# Nanobody mutations against LolA

The target is the outer membrane lipoprotein carrier protein LolA from Flavobacteriales: MKLKFAIFFLLLFVKSFSQNFEGEIVYKNVCKSNKPDWKIEYCQLITDSIQNFYYKNGSYKYSHPKNENWTIFKQKENKIYTKTKKGKIFWKYTNSYNDSIVNVTINKKVLNILGYDCDELILETISGIQKYYYNSKLSINPELYKNHKYGNLYSITLITKSIPLKTIFIIESQGLVLESTAIKLDIDIIDKKIFLIPKNIEIEDGNF

The starting binder is a nanobody, numbered sequentially along its chain: EVQLVESGGGLVQAGGSLRLSCVASGIDLGEFPVAWYRQPPGNERDWVATIYEDKTFYADSVKGRFTVSRDNAKNTLYLQMNSLEPEDTATYYCWDGWSGIWGQGTLVTVSS

Backbone model:
């Protein structure tokens, strides 16, 4: 009788501690050149210095607080939608790889971000080097991304099993270094309406 | 399917001019960063020029000699290359920032 009661109580505890991340992250974004002749104006043009990130059950949204542009991944549709600065909406499926991985390196506990000790994932790819800084407490279910191959997201989430707190993209073909660092993290329920695609805006097929 | 088709390459004497074209289908070139790159024989692919939001950007090696432009009605990206030098010899590629794909390239050979 006491053993059966303890097993039942333990199972309830395990379910309570296994929740995946849902919430909002504010990223600070920096674009810089890894070459002396790089154009600061281009970096400023392509970089939203602040982005809001929203996450719920495999769906994600990036938006800028002052601009109407955004990107939404709808997990059940396996589609990325983007609204451009000119107000047009495009979409693509995510089921194809677009940047082959050449090498993978993992380093433990390399820096602290917002009080989280982060591991580092380094991907060497055809296009350059991608670094991800993550902590397992911001856990996600990688199986939600088994068909999200674009940007190597499935490969990355199989390793990290978490939302990154920092990324560094060294894009050799463009001579750019893009850095994104979490400056605020709010674990909270996200209204699923954030991921709705507006019906009254022109949508163009991305043809991928 | 996004497709980028480059044309206009060929053999030209030093000091000459060429105009390259990149015709796009399956994407609206006016909405995204679009660029020219080049790959000299036996070398890595180098950035040449970008147009985005009606602003143009150039590598220092081509500044003042090359002009990137876009005709949105034809969904076509152009590269006007003037005062060509033997160092400009390369396969020239079109790239778009939405799909991240490359065209097949067009060869430019600049002879002494």
């Amino acid at each position: 009788m006491k053993l059966k009661f303890a097993i039942f109580f333990l199972l309830l505890f395990v379910k309570s501690f296994s929740q995946n991340f849902e919430g909002e992250i504010v990223y600070k974004n920096v674009c810089k050149s890894n070459k002396p002749d790089w154009k600061i104006e281009y970096c400023q043009l392509i970089t939203d210095s602040i982005q809001n990130f929203y996450y719920k059950n495999g769906s994600y949204k990036y938006s800028h607080p002052k601009n109407e542009n955004w990107t939404i991944f709808k997990q059940k549709e396996n589609k990325i939608y983007t609204k451009t600065k000119k107000g047009k909406i495009f979409w693509k499926y995510t089921n194809s790889y677009n940047d082959s991985i050449v090498n993978v390196t993992i380093n433990k506990k390399v820096l602290n971000i917002l009080g989280y000790d982060c591991d580092e994932l380094i991907l060497e790819t055809i296009s350059g080097i991608q670094k991800y800084y993550y902590n397992s407490k911001l856990s996600i279910n990688p199986e939600l991304y088994k068909n999200h191959k674009y940007g190597n997201l499935y490969s990355i989430t199989l390793i990290t099993k978490s939302i990154p707190l920092k990324t560094i993209f060294i894009i050799e073909s463009q001579g750019l270094v893009l850095e994104s660092t979490a400056i605020k993290l709010d674990i909270d329920i996200i209204d699923k309406k954030i991921f709705l695609i507006p019906k009254n805006i022109e949508i163009e097929d991305g043809n991928f | 399917e996004v497709q980028l088709v480059e044309s206009g390459g060929g053999l030209v004497q030093a000091g000459g001019s060429l105009r390259l074209s990149c015709v796009a289908s399956g994407i609206d070139l006016g909405e995204f960063p679009v660029a020219w790159y080049r790959q000299p024989p036996g070398n890595e692919r180098d950035w040449v020029a970008t147009i985005y939001e009606d602003k143009t950007f150039y590598a220092d090696s081509v500044k003042g000699r090359f002009t990137v432009s876009r005709d949105n009605a034809k969904n076509t990206l152009y590269l006007q290359m003037n005062s060509l030098e033997p160092e400009d010899t390369a396969t020239y590629y079109c790239w778009d920032g939405w799909s991240g794909i490359w065209g097949q390239g067009t060869l430019v050979t600049v002879s002494s």

All structures and binding changes here are computed predictions, not experimental observations.

## Design 1: W95->Y and W98->Y

How is binding expected to change with W95->Y and W98->Y, both in CDR3?

Prediction: It is likely to be greatly impaired. Binder W95 only grazes target Q174, whereas binder W98 lies against target T82, F90, W91 and K92. With both rings smaller, no reliable complex emerges. Losing W98 is the likelier cause, but the pair cannot establish that.

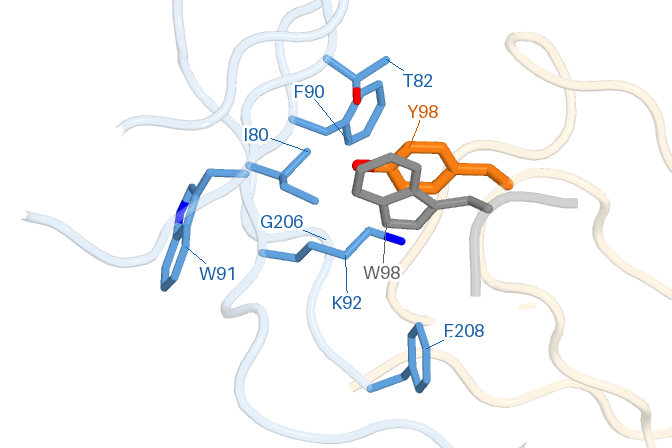
W98->Y near target T82, F90, W91 and K92, with the old side chain gray, the new one orange and target residues blue. Each close-up shows one of several predicted models, with close polar atoms joined by dashes; the text counts only contacts that most of the models share.

## Design 2: F32->S and T50->V

Suppose F32->S in CDR1 and T50->V in CDR2 are introduced. What happens to binding?

Prediction: It probably weakens sharply. Binder F32 rests on target T84 and F90, and binder T50 on target Y42. One mutation removes a ring, the other a hydroxyl, and either could explain why the variant finds no dependable position.

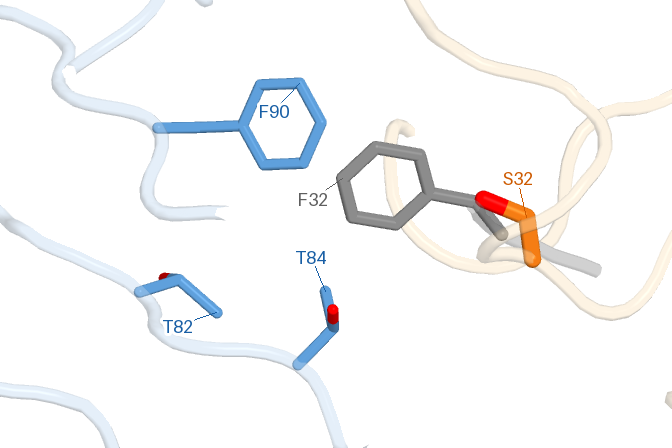
F32->S near target T82, T84 and F90.

## Design 3: S99->V

If you try S99->V in CDR3, what do you anticipate for binding?

Prediction: Essentially no change. The serine has no lasting target contact, while valine reaches target F208. That nonpolar contact may be offset by the loss of binder E31's salt bridge to target K88. The starting design remains the incumbent.

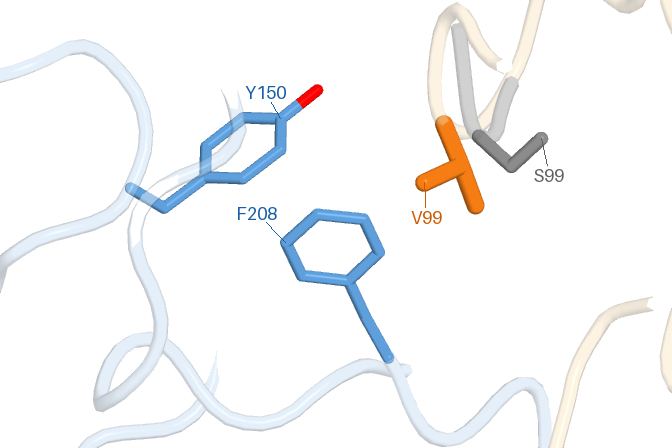
S99->V near target Y150 and F208.

## Design 4: W98->F

For binding, is W98->F in CDR3 an upgrade or a downgrade?

Prediction: A likely downgrade. Phenylalanine keeps tryptophan's partners and adds target G206, while binder V2 and I101 gain contacts and the bridge from binder E31 to target K88 disappears. The contacts alone hardly explain the decline; perhaps the smaller ring fills the site less well.

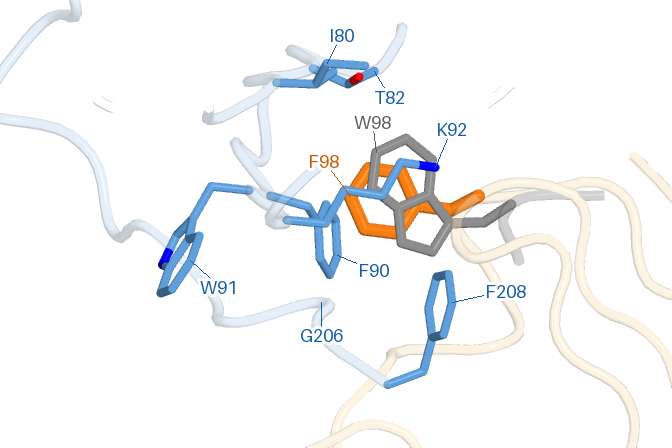
W98->F near target T82, F90, W91, K92 and G206.

## Design 5: D28->T

Is D28->T in CDR1 an improvement or a regression in binding?

Prediction: An expected improvement. The aspartate forms a salt bridge with target K88 and touches target F90, but sits near the like charge of target E204. Neutral threonine gives up those contacts and hydrogen-bonds to E204, plausibly turning repulsion into attraction. Binder W98 also gains a hydrogen bond to the target's G206 backbone. This design becomes the incumbent.

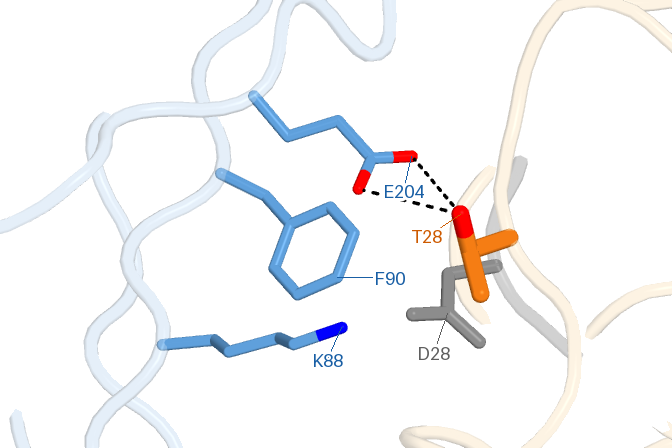
D28->T near target K88, F90 and E204.

## Design 6: F32->R

Does the incumbent gain or lose affinity with F32->R in CDR1?

Prediction: It loses much of its modelled affinity. A flexible, charged side chain replaces the ring lying against target T84 and F90, and no convincing complex forms. Together with the earlier serine variant, this suggests the site favors nonpolar bulk.

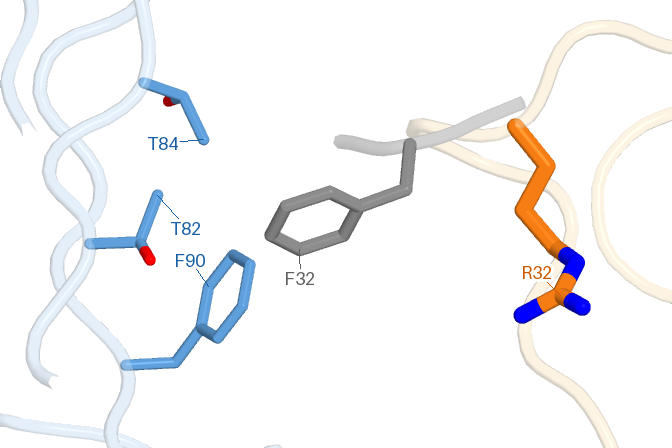
F32->R near target T82, T84 and F90.

## Design 7: W98->F

What binding outcome is expected for W98->F now that the incumbent carries T28?

Prediction: Likely severe impairment. Binder W98 here covers target T82, F90, W91, K92 and G206 and hydrogen-bonds to the G206 backbone. Phenylalanine is smaller and lacks the indole NH, which may be why the variant cannot be placed reliably.

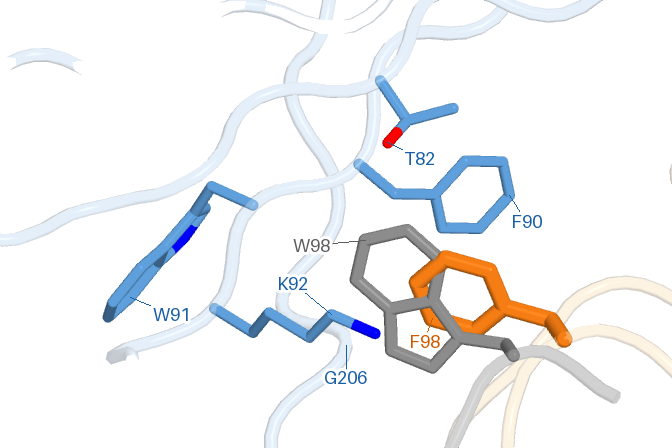
W98->F near target T82, F90, W91, K92 and G206.

## Design 8: F57->V

Suppose F57->V is introduced into CDR2. What happens to binding?

Prediction: It likely improves. Phenylalanine touches target K39, E41, Y42 and L45; valine keeps only the first two. Elsewhere some contacts go, but binder F32 reaches target T82, binder P33 meets target I46, and binder Y37 hydrogen-bonds to the target's Q174 backbone. Less bulk may let the nanobody settle better against the helix. This design becomes the incumbent, carrying T28 and V57.

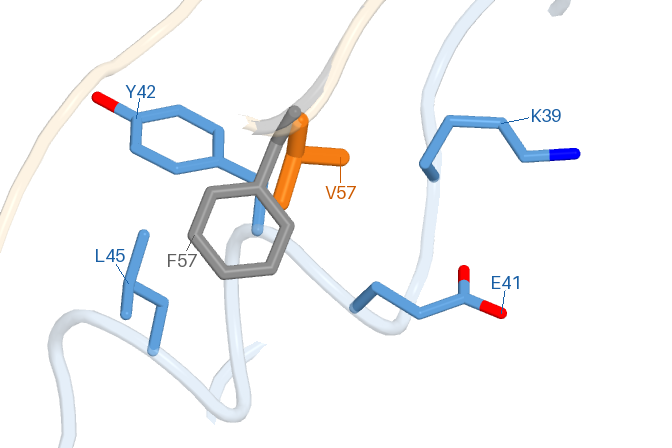
F57->V near target K39, E41, Y42 and L45, with the old binder laid onto the new pose.

## Design 9: K55->P and W98->M

If you try K55->P in CDR2 with W98->M in CDR3, what do you anticipate?

Prediction: A steep decline in modelled binding. Binder K55 leans on target L45, and binder W98 now reaches target F208 as well. The variant has no trustworthy bound arrangement. Methionine cannot reproduce the broad indole, and proline may distort CDR2; their effects are not separated.

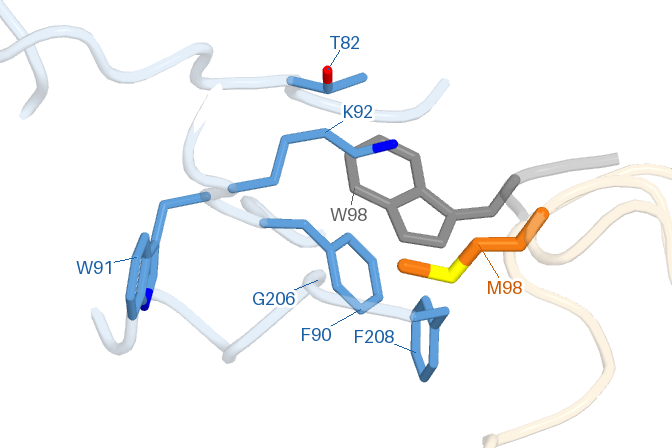
W98->M near target T82, F90, W91, K92, G206 and F208.

## Design 10: T50->W and S99->M

For binding, is T50->W in CDR2 with S99->M in CDR3 an upgrade or a downgrade?

Prediction: Probably a major downgrade. Binder T50 touches target Y42, and binder S99 now touches target F208. Both small side chains grow, and no stable placement emerges. Crowding is plausible at either site.

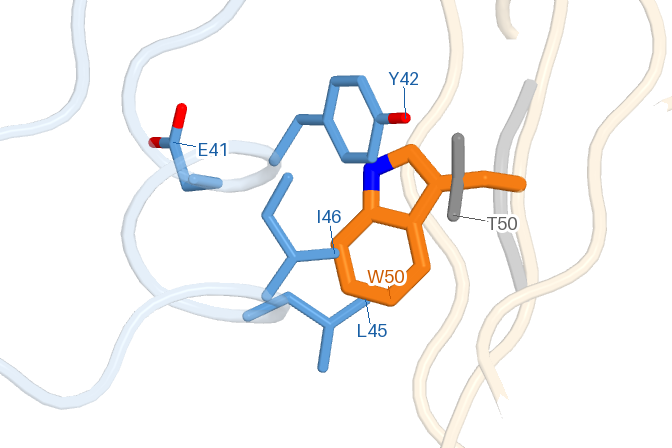
T50->W near target E41, Y42, L45 and I46, with the variant laid onto the earlier design's pose.

## Design 11: Y52->W and Y58->P

Are Y52->W and Y58->P, both in CDR2, together an improvement or a regression?

Prediction: An expected regression. Tryptophan keeps tyrosine's contact with target L45. Binder Y58 only brushes target K39, whereas proline makes a backbone hydrogen bond to it. However, binder K63 approaches the like charge of K39, and binder Y37 loses its bond to target Q174. These costs may outweigh the new bond.

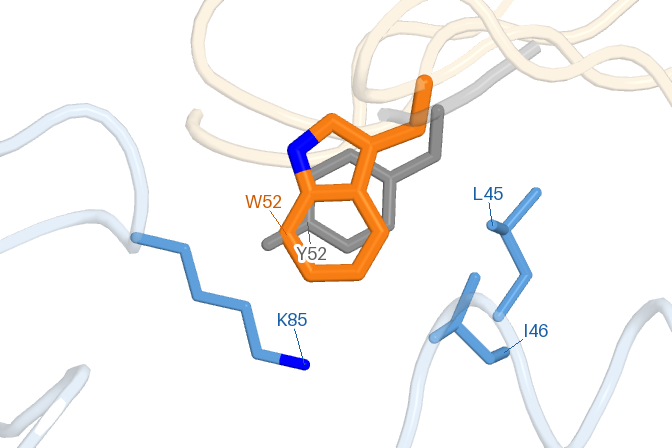
Y52->W near target L45, I46 and K85.

## Design 12: E31->W and P33->E

Does the incumbent gain or lose affinity with E31->W and P33->E in CDR1?

Prediction: It gains modelled affinity. Binder E31 contacts target T84, K86, K88 and F90. Tryptophan keeps F90, reaches target D205 and G206, and hydrogen-bonds to target E204. Binder E33 retains proline's contact with target I46. An indole plausibly suits this aromatic and acidic patch, though neither mutation is tested alone. Both join T28 and V57 in the new incumbent.

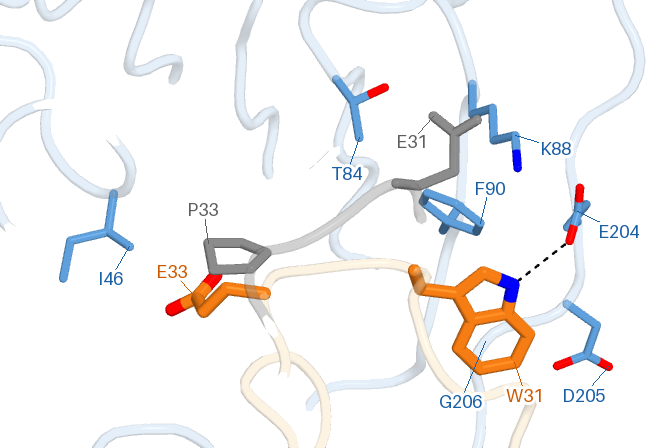
E31->W and P33->E near target I46, F90, E204, D205 and G206.

## Design 13: T50->F

How is binding expected to compare with the incumbent's after T50->F in CDR2?

Prediction: Likely far weaker. Phenylalanine still meets target Y42, but binder V57 loses that residue, binder I27 loses target F208, and binder D46 loses its salt bridge to target K35. Such scattered losses suggest the ring unseats the nanobody.

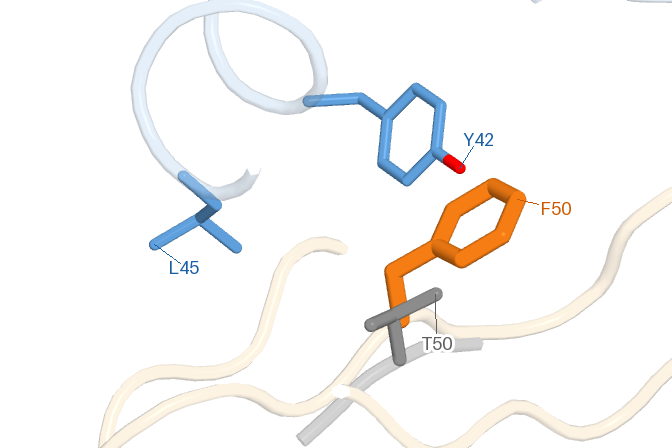
T50->F near target Y42 and L45.

## Design 14: T50->Y and Y52->Q

Suppose T50->Y and Y52->Q are introduced into CDR2. What happens to binding?

Prediction: It probably weakens greatly. Binder position 50 trades target Y42 for L45 and I46, while glutamine keeps position 52's contact with L45. Binder E33, D46 and W47 lose target I46, K35 and W38, respectively. Crowding at 50 fits the phenylalanine result, although removing the ring at 52 may contribute.

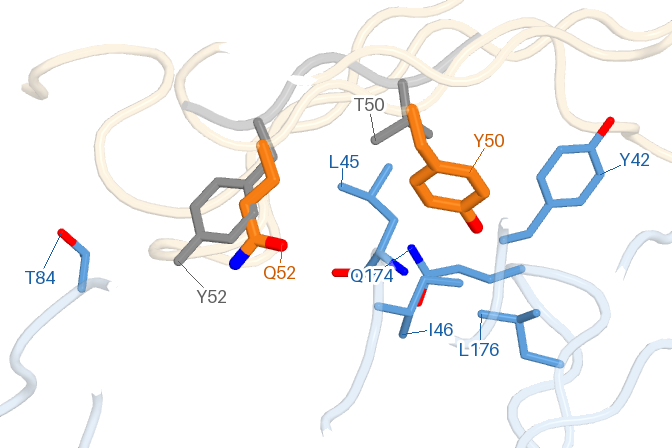
T50->Y and Y52->Q near target Y42, L45 and I46.

## Design 15: Y58->P and S99->R

If you try Y58->P in CDR2 with S99->R in CDR3, what do you anticipate?

Prediction: A large decline in modelled binding. Binder position 58 only skims target K39, before and after. Arginine hydrogen-bonds to the target's G206 and N207 backbone, but binder positions 98 and 99 both lose target F208. The new bonds may not repay that lost packing, or proline may strain CDR2.

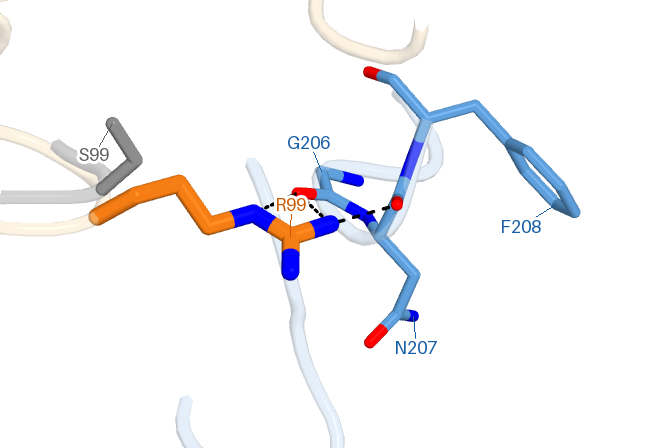
S99->R near target G206, N207 and F208.

## The final incumbent

Design 12 is the best overall, carrying D28->T, E31->W, P33->E and F57->V. It is predicted to bind far better than the start, with a confidently modelled interface.

Its sequence is: EVQLVESGGGLVQAGGSLRLSCVASGITLGWFEVAWYRQPPGNERDWVATIYEDKTVYADSVKGRFTVSRDNAKNTLYLQMNSLEPEDTATYYCWDGWSGIWGQGTLVTVSS

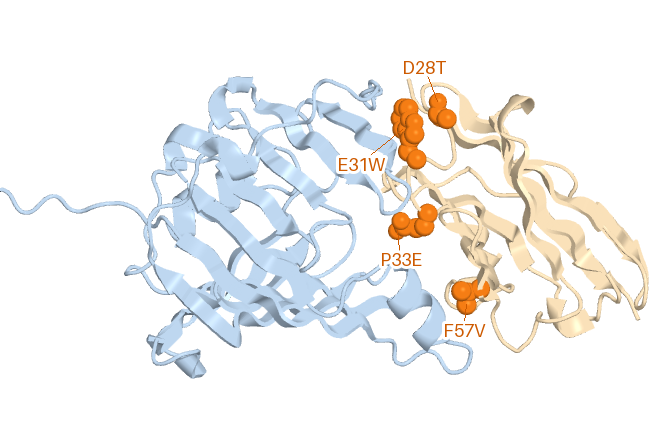
The whole final complex, with the target pale blue, the binder pale orange and side chains that differ from the start as orange spheres.

## What this target wants from a binder

Around the target's T82, T84 and F90 and its E204 to F208 loop, the predictions favor aromatic side chains: binder W98, F32 and, on paired evidence, W31. Near acidic E204, they prefer neutral threonine to aspartate at binder position 28. Binder position 99 tolerates serine or valine, while longer side chains fare poorly in the pairs tried.

Against the target helix bearing E41, Y42, L45 and I46, they favor compact binder T50 and V57, with Y52 resting on L45. Every replacement of T50 fares poorly, though only phenylalanine is tested alone. The binder's framework adds support that is largely untested: Y37 and W102 meet target Q174, W47 meets target W38, and E44 and D46 form salt bridges with target K35.

The predictions argue against shrinking binder W98, making position 32 polar, placing rings at 50 and, less certainly, putting prolines in CDR2.